# Substitutions in a nanobody against the VASt domain of C19A8.02

The surface in question is a largely hydrophobic patch where helices meet strands and loops, with several tyrosines and a few acidic side chains. It belongs to the VASt domain of C19A8.02, an uncharacterized PH domain-containing protein from Schizosaccharomyces pombe.

Target sequence: LDDIVFDRVYNVSTKALFHIVFGDRSTVLSGAYNLHGVDDVEFLPWGKDPKTNLSRRYINYKVYNYDQEGQCQSYHYEDCQIMDVRNDYHLYIMTWLHHSWTLPYRDYFKIVTKTSISHLRREKSRLLISVGLEWIVKPFAISKVIEAECRKLAIKYIKTEVNFLEKATR

Starting nanobody (VHH, 118 residues): QVQLVESGGGMVQPGGSLRLSCAASGFIFILYLMSWVRRAPGKGPEWVSTIFLDGIKKNYADSVKGRFTISRDNAKNTLYLQMNSLKPEDTALYYCAAQNIFIPEQHWGQGTQVTVSS

Here is the predicted structure of the unmutated complex.
Amino acid sequence: LDDIVFDRVYNVSTKALFHIVFGDRSTVLSGAYNLHGVDDVEFLPWGKDPKTNLSRRYINYKVYNYDQEGQCQSYHYEDCQIMDVRNDYHLYIMTWLHHSWTLPYRDYFKIVTKTSISHLRREKSRLLISVGLEWIVKPFAISKVIEAECRKLAIKYIKTEVNFLEKATR
Amino acid sequence: QVQLVESGGGMVQPGGSLRLSCAASGFIFILYLMSWVRRAPGKGPEWVSTIFLDGIKKNYADSVKGRFTISRDNAKNTLYLQMNSLKPEDTALYYCAAQNIFIPEQHWGQGTQVTVSS
């Protein structure tokens, strides 16, 4: 992984950590969405990416916001989870592509989070998280500022997820 | 403190021109999509124009195309609206609005009055 923003060892097996963080019944994932104030969360079924043949699924959700006139505005987001590597005993690598259909970045990039869960030893595993951008149209004059701010924002949201993860691993 | 302060409004005759400015502070200006929105007496808000982060991509309402030009100076944290060939129906309170590229965070100014009458 490039550009790592989080690196932590946990006293659980690799498979256990994967299911705590990404499992179908994970309270870490649902808890993080709830704290971010999102609504109408829909986990679509796993399928295959036609280009790569990797397992992937979409998660759709909304954020409602009110302007100074009291008018309700809705923001539609789509996360795409891609299972890059699945080895229950050794390594999981998952890519998250974060996209908004309503916010201005939809025409410029997708925010990419990569998560690695790797085996260290019996009942010890390592979680690495990296953040980057998949550019659609790169505005070279300001692209470095956008990348830096994206990293700061991602760290803020990862901290929320880590708080739930810490509770689940104790 | 986040601030958006509009200026440059006033009274002008039909066919005249005005240039509005919006000075921004308290946030990272180049991370925000900038818009002008107007409110005529007795009417709801009407979107006028939007300019993307680097100042290249611009959109206009049909009612102002060819007459208004939006621009931004990212070095000075300032948004502009050049209004030419003004009509009485352009009379309104003009607001500067900022929308964060990443999150649903918006900021609004207090507005500057534009009045077009003979």

Numbering runs sequentially along each chain, without an antibody scheme, and both chains have a P104. Every structure and outcome here comes from prediction, and no affinity has been measured. Each step is compared with the parent, the best design so far, which stays in place unless a variant outranks it.

## Step 1: L31K

L31 in CDR1 becomes lysine. It has no assignable partners, since the starting nanobody cannot be placed reliably on the target. The substitution ranks worse. The variant's placement is also uncertain, so contacts offer no explanation.

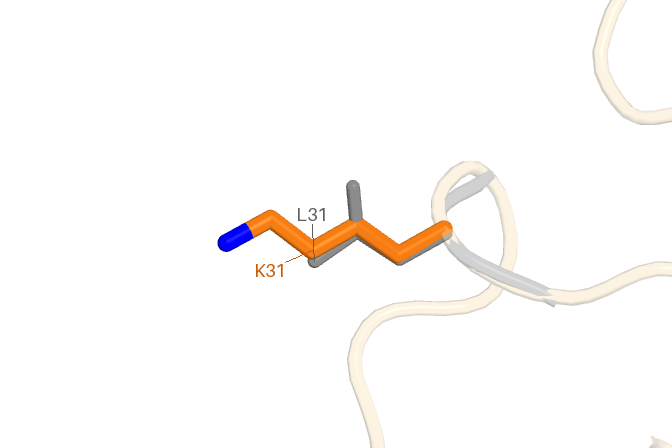
L31K, with the old binder laid onto the new pose, the old side chain gray and the new one orange; target residues, blue in these close-ups, are too distant to appear. In every panel, a dashed line is a polar contact in that particular model; the discussion ignores those that don't recur across predictions.

## Step 2: I28R+P104D

Charges replace I28 in CDR1 and P104 in CDR3, neither of which has defined contacts. The calculation disfavors the pair. No dependable pose emerges, and the two effects cannot be separated.

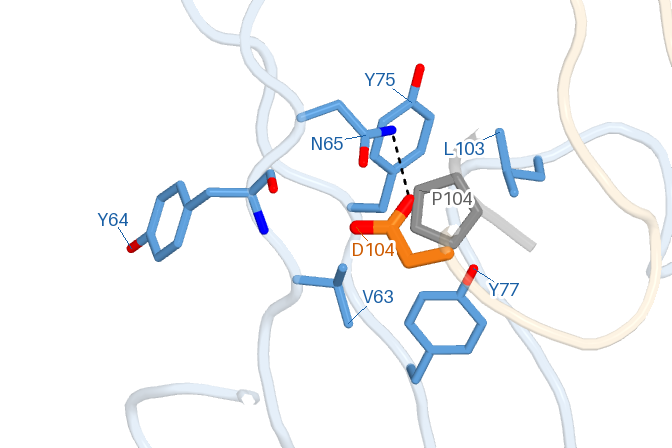
Binder P104D beside target V63, N65, Y75 and Y77.

## Step 3: I30V

I30 in CDR1, likewise without known partners, is shortened to valine. This ranks slightly better and becomes the parent. A pose is now discernible, with V30 against target I142 and V145. Valine plausibly suits that aliphatic surface, though the contacts do not show why it should beat isoleucine.

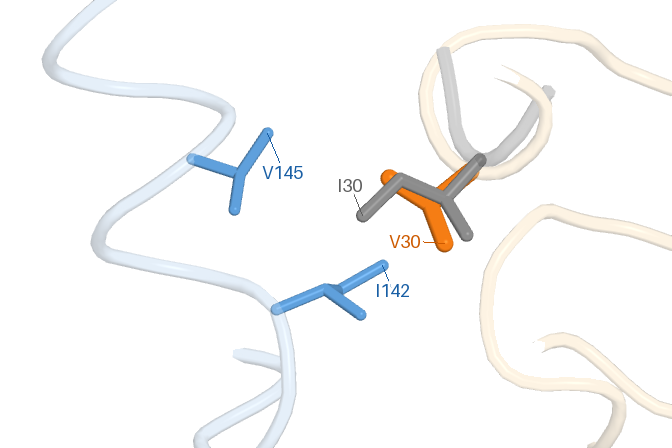
I30V with target I142 and V145.

## Step 4: Q99L

Q99 in CDR3, which rests on target P104, becomes leucine. The change is computed to be unfavorable. The pose turns uncertain; perhaps the polar amide helps organize CDR3 in a way leucine cannot.

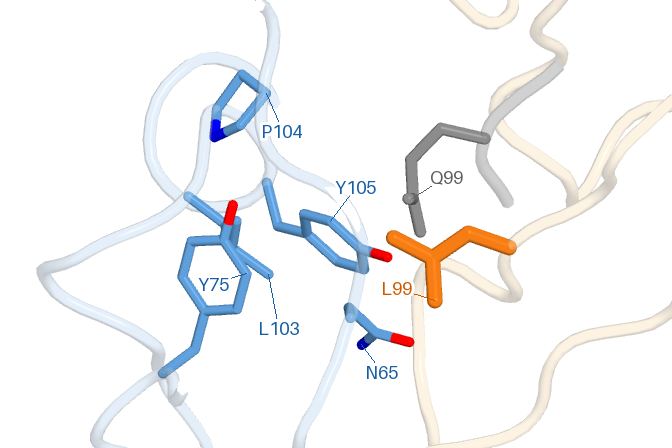
Q99L near target N65, Y75, L103, P104 and Y105.

## Step 5: P104Q

Glutamine replaces binder P104, which lies against target Y75 and hydrogen-bonds through its backbone to target N65. The variant ranks worse. It has no reliable placement, possibly because proline's ring holds this stretch of CDR3 in shape.

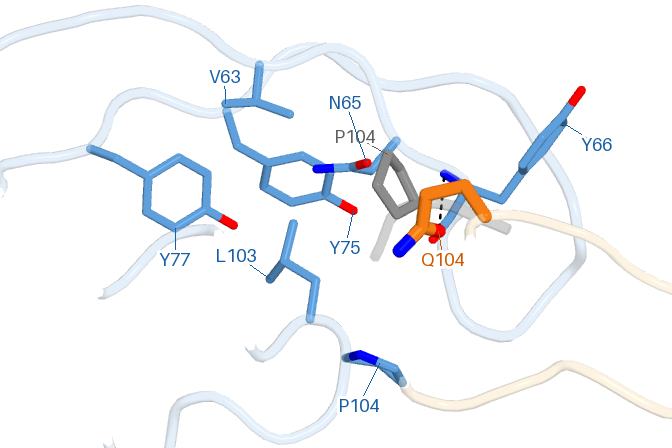
Binder P104Q among target V63, N65, Y75 and Y77.

## Step 6: Q99L+I103E

In CDR3, leucine replaces Q99 over target P104, and glutamate replaces I103, which grazes target Y77, L103 and Y157. The combination is disfavored by the calculation, and the pose becomes unclear. A charge may sit poorly among those side chains, but Q99L is already unfavorable alone.

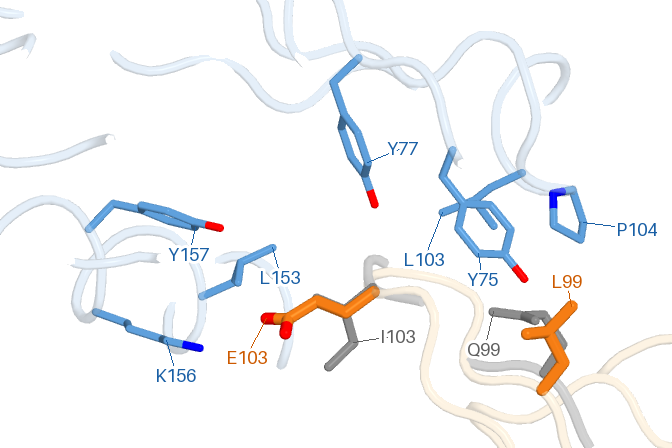
Q99L+I103E with target Y77, L103, P104, L153 and Y157.

## Step 7: K57A+Q106A

Alanines replace K57 in CDR2, salt-bridged to target D107, and Q106 in CDR3, hydrogen-bonded to target Q73. The ranking is essentially unchanged.

A57 only brushes target Y108, and A106 has no lasting partner. Binder F52 gains target P139, and binder F102 loses target E149. Binder P104 gains target L103 but gives up its bond to N65. The lost polar interactions seem dispensable, or else the new packing offsets them.

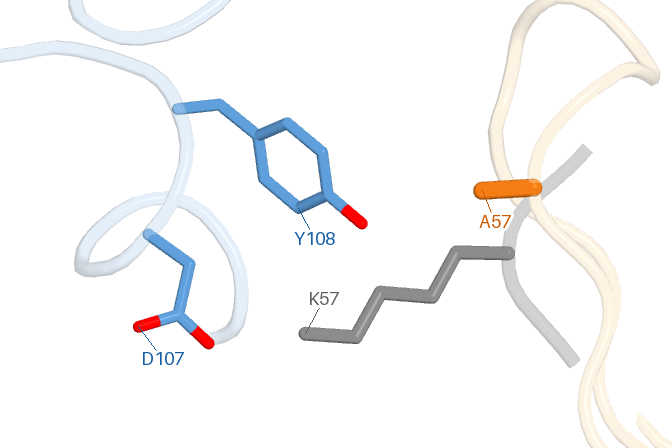
K57A facing target D107 and Y108.

## Step 8: L53M

L53 in CDR2, in contact with target I142, becomes methionine. The calculation has no clear preference. M53 lies against target Y108 instead, while target E149 exchanges binder F102 for I28. One hydrophobic contact apparently stands in for another.

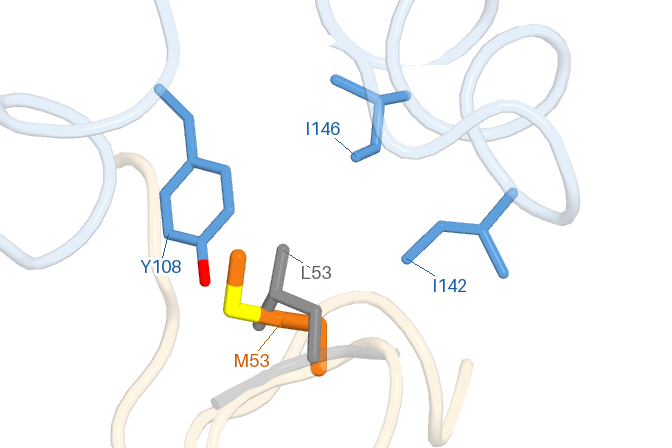
L53M with target Y108, I142 and I146.

## Step 9: F52H

Histidine replaces F52 in CDR2, which leans on target Y108. The result is about level with the parent. H52 merely skims target D107 and Y108, while binder V30 loses target V145 and binder F102 loses target I111. The thinner packing does not explain the unchanged rank.

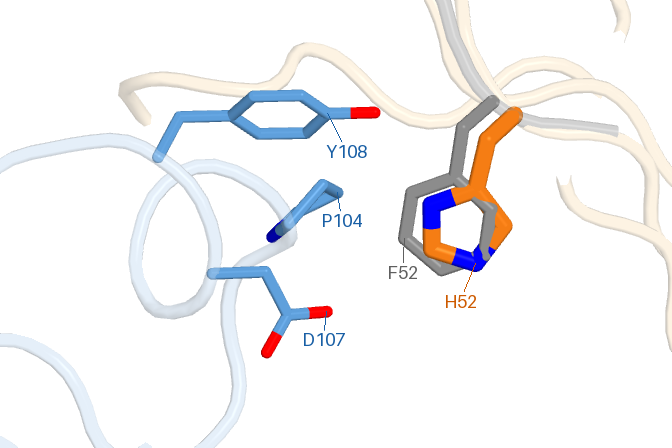
F52H beside target P104, D107 and Y108.

## Step 10: F52W+I101L

Binder F52, on target Y108, grows to tryptophan, and leucine replaces I101 of CDR3, nestled among target P104, F109 and I146. Together they rank worse, leaving no trustworthy pose. Either the larger ring or the shifted branch point could spoil the fit.

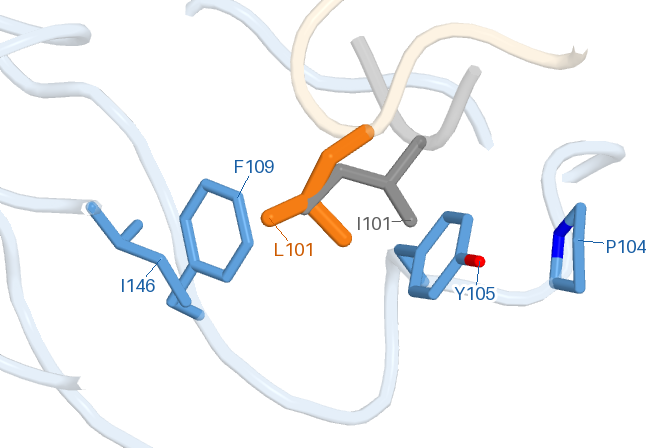
I101L among target P104, Y105, F109 and I146.

## Step 11: N100A+F102L

In CDR3, alanine replaces N100, which lightly touches target L103 and P104. Leucine replaces F102, which contacts target F109, I111, I146, E149, C150 and L153. The pair is computed to be roughly neutral.

A100 keeps the same glancing contacts, and L102 meets target Y105, F109, E149 and C150. Binder I28 gains target E149, while binder K57 loses its salt bridge. Position 102 seems not to require an aromatic ring.

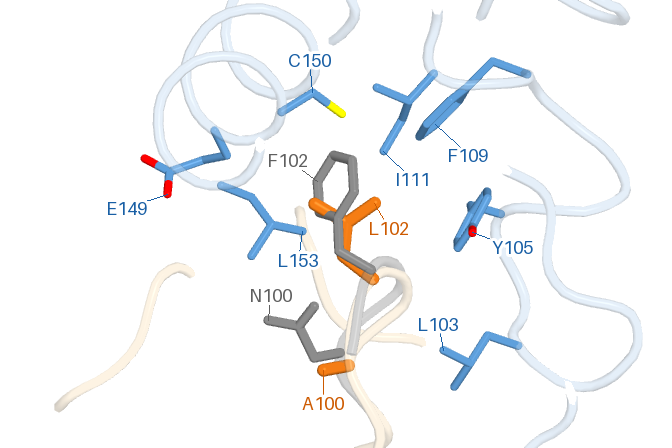
N100A+F102L with target L103, Y105, F109, E149 and C150.

## Step 12: F102L

Binder F102, in its pocket between target F109 and the helix bearing C150, now becomes leucine on its own. The calculation slightly favors this, and it is carried forward.

L102 again contacts target Y105, F109, E149 and C150, and the bridge from binder K57 to target D107 again disappears. Leucine may fit the pocket a little more comfortably. Comparison with step 11 hints at a small cost for N100A.

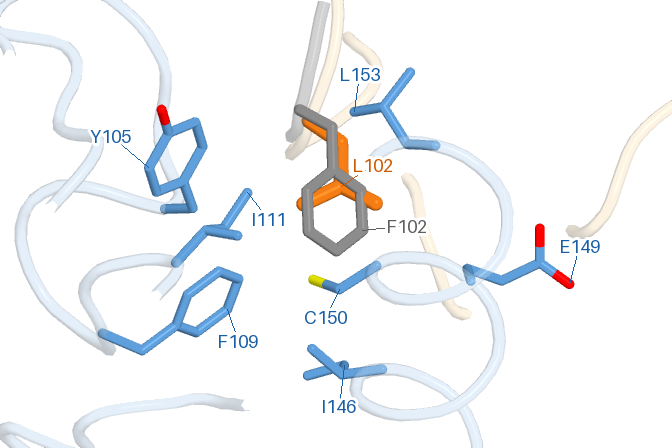
F102L surrounded by target Y105, F109, I111, E149 and C150.

## Step 13: L31H+I103V

Histidine replaces L31 of CDR1, which lies along target V145, I146 and E149. Valine replaces I103 of CDR3, now against target L153. This variant ranks far worse and cannot be placed with confidence. Poorer hydrophobic coverage of the helix is a likely cause, though neither substitution is tested alone.

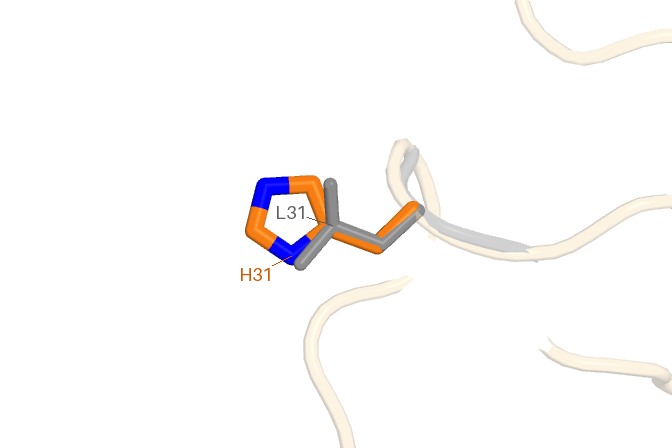
L31H, with the old binder laid onto the new pose and no target residue near enough to draw.

## Step 14: L33E+L53P

L33 in CDR1, touching target P104, becomes glutamate, and L53 in CDR2, touching target I142, becomes proline. The pair ranks far better and gives the new parent.

Both positions keep their partners, while binder F52 gains target P104 and binder K57 recovers its salt bridge with target D107. Proline may stiffen CDR2 and so position these neighbors, but E33, although it forms no salt bridge with the target, could matter just as much.

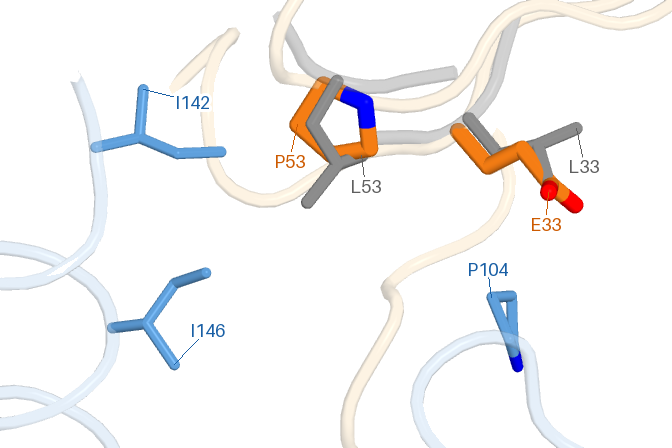
L33E+L53P with target P104, I142 and I146.

## Step 15: P104D

Aspartate replaces binder P104, which now contacts target V63 and Y75 and retains its backbone bond to N65. The substitution is strongly disfavored by the calculation.

D104 hydrogen-bonds to target N65 and Y75 and still lies against Y75. The V63 contact is gone, however, as is a salt bridge from framework R39 to target E69. Taken with P104Q, this suggests that polar groups cannot make up for proline's rigidity and nonpolar ring.

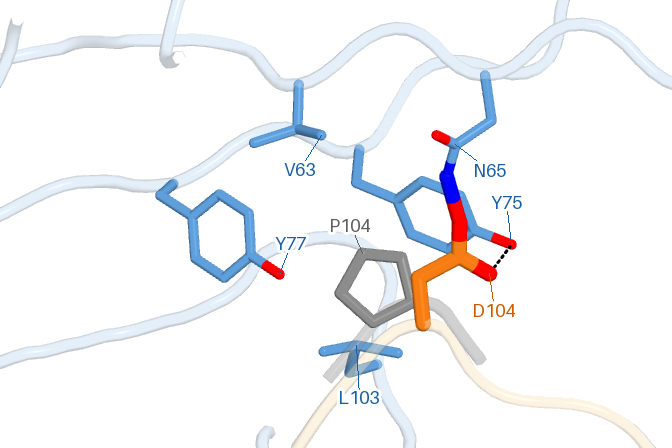
Binder P104D with target V63, N65, Y75, Y77 and L103.

## Step 16: V30I

V30 in CDR1, against target I142 and V145, reverts to isoleucine. The rank hardly moves, and the parent keeps valine. I30 contacts only target V145. The slight preference seen in step 3 may depend on the rest of the sequence.

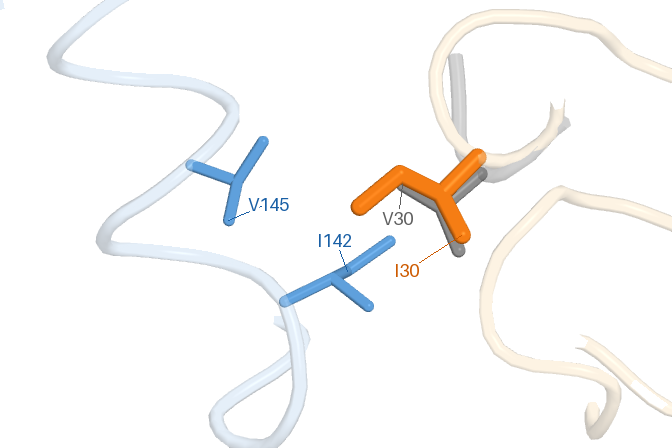
V30I beside target I142 and V145.

## Step 17: L31H+Q99M

Binder L31, now resting on target E149, becomes histidine, and binder Q99, on target P104, becomes methionine. The pair is computed to be highly unfavorable, and no convincing pose remains. Histidine is suspect because it also appears in step 13, but Q99L shows that position 99 is sensitive too.

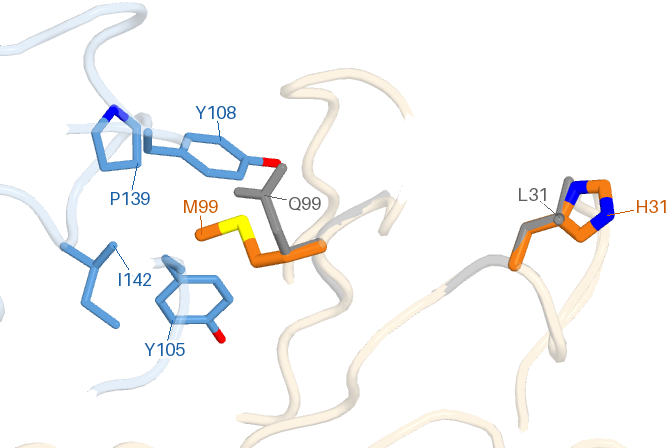
L31H+Q99M, with the old binder laid onto the new pose, near target Y105, Y108, P139 and I142.

## The resulting design

The best design is the parent from step 14, carrying I30V+L33E+L53P+F102L. It ranks far better than the start, and its predicted interface is moderately confident.

Final sequence: QVQLVESGGGMVQPGGSLRLSCAASGFIFVLYEMSWVRRAPGKGPEWVSTIFPDGIKKNYADSVKGRFTISRDNAKNTLYLQMNSLKPEDTALYYCAAQNILIPEQHWGQGTQVTVSS

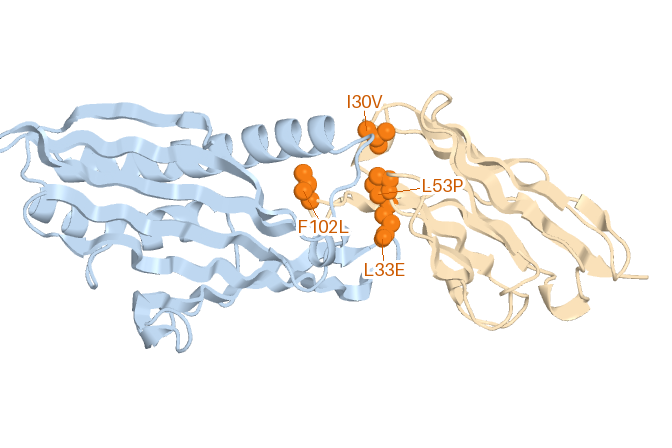
The final complex, with the target pale blue, the binder pale orange and side chains that differ from the start as orange spheres.

## What this target wants

The predictions favor a CDR3 with a nonpolar core. Binder I101 sits on target P104 and I146 and shares a backbone hydrogen bond with Y105. Leucine at binder 102, slightly preferred to phenylalanine, occupies the pocket by target F109 and C150, while binder I103 covers target L153. Proline at binder 104, against target V63 and Y75, outranks both polar replacements, and glutamine at binder 99 outranks leucine.

In CDR1, the predictions favor valine or isoleucine at 30 and leucine at 31, along the target helix bearing V145 and E149. The large gain comes from binder E33 and P53 together, next to target P104 and I142. Binder F52, K57 and Q106 tolerate some change, so their contacts appear less decisive.

The substitutions to avoid, on these predictions, are lysine at binder 31, leucine at 99, and glutamine or aspartate at 104, even where new hydrogen bonds form. I28R, L31H, F52W, Q99M, I101L, I103E and I103V are disfavored only as members of pairs, so their individual costs remain unknown.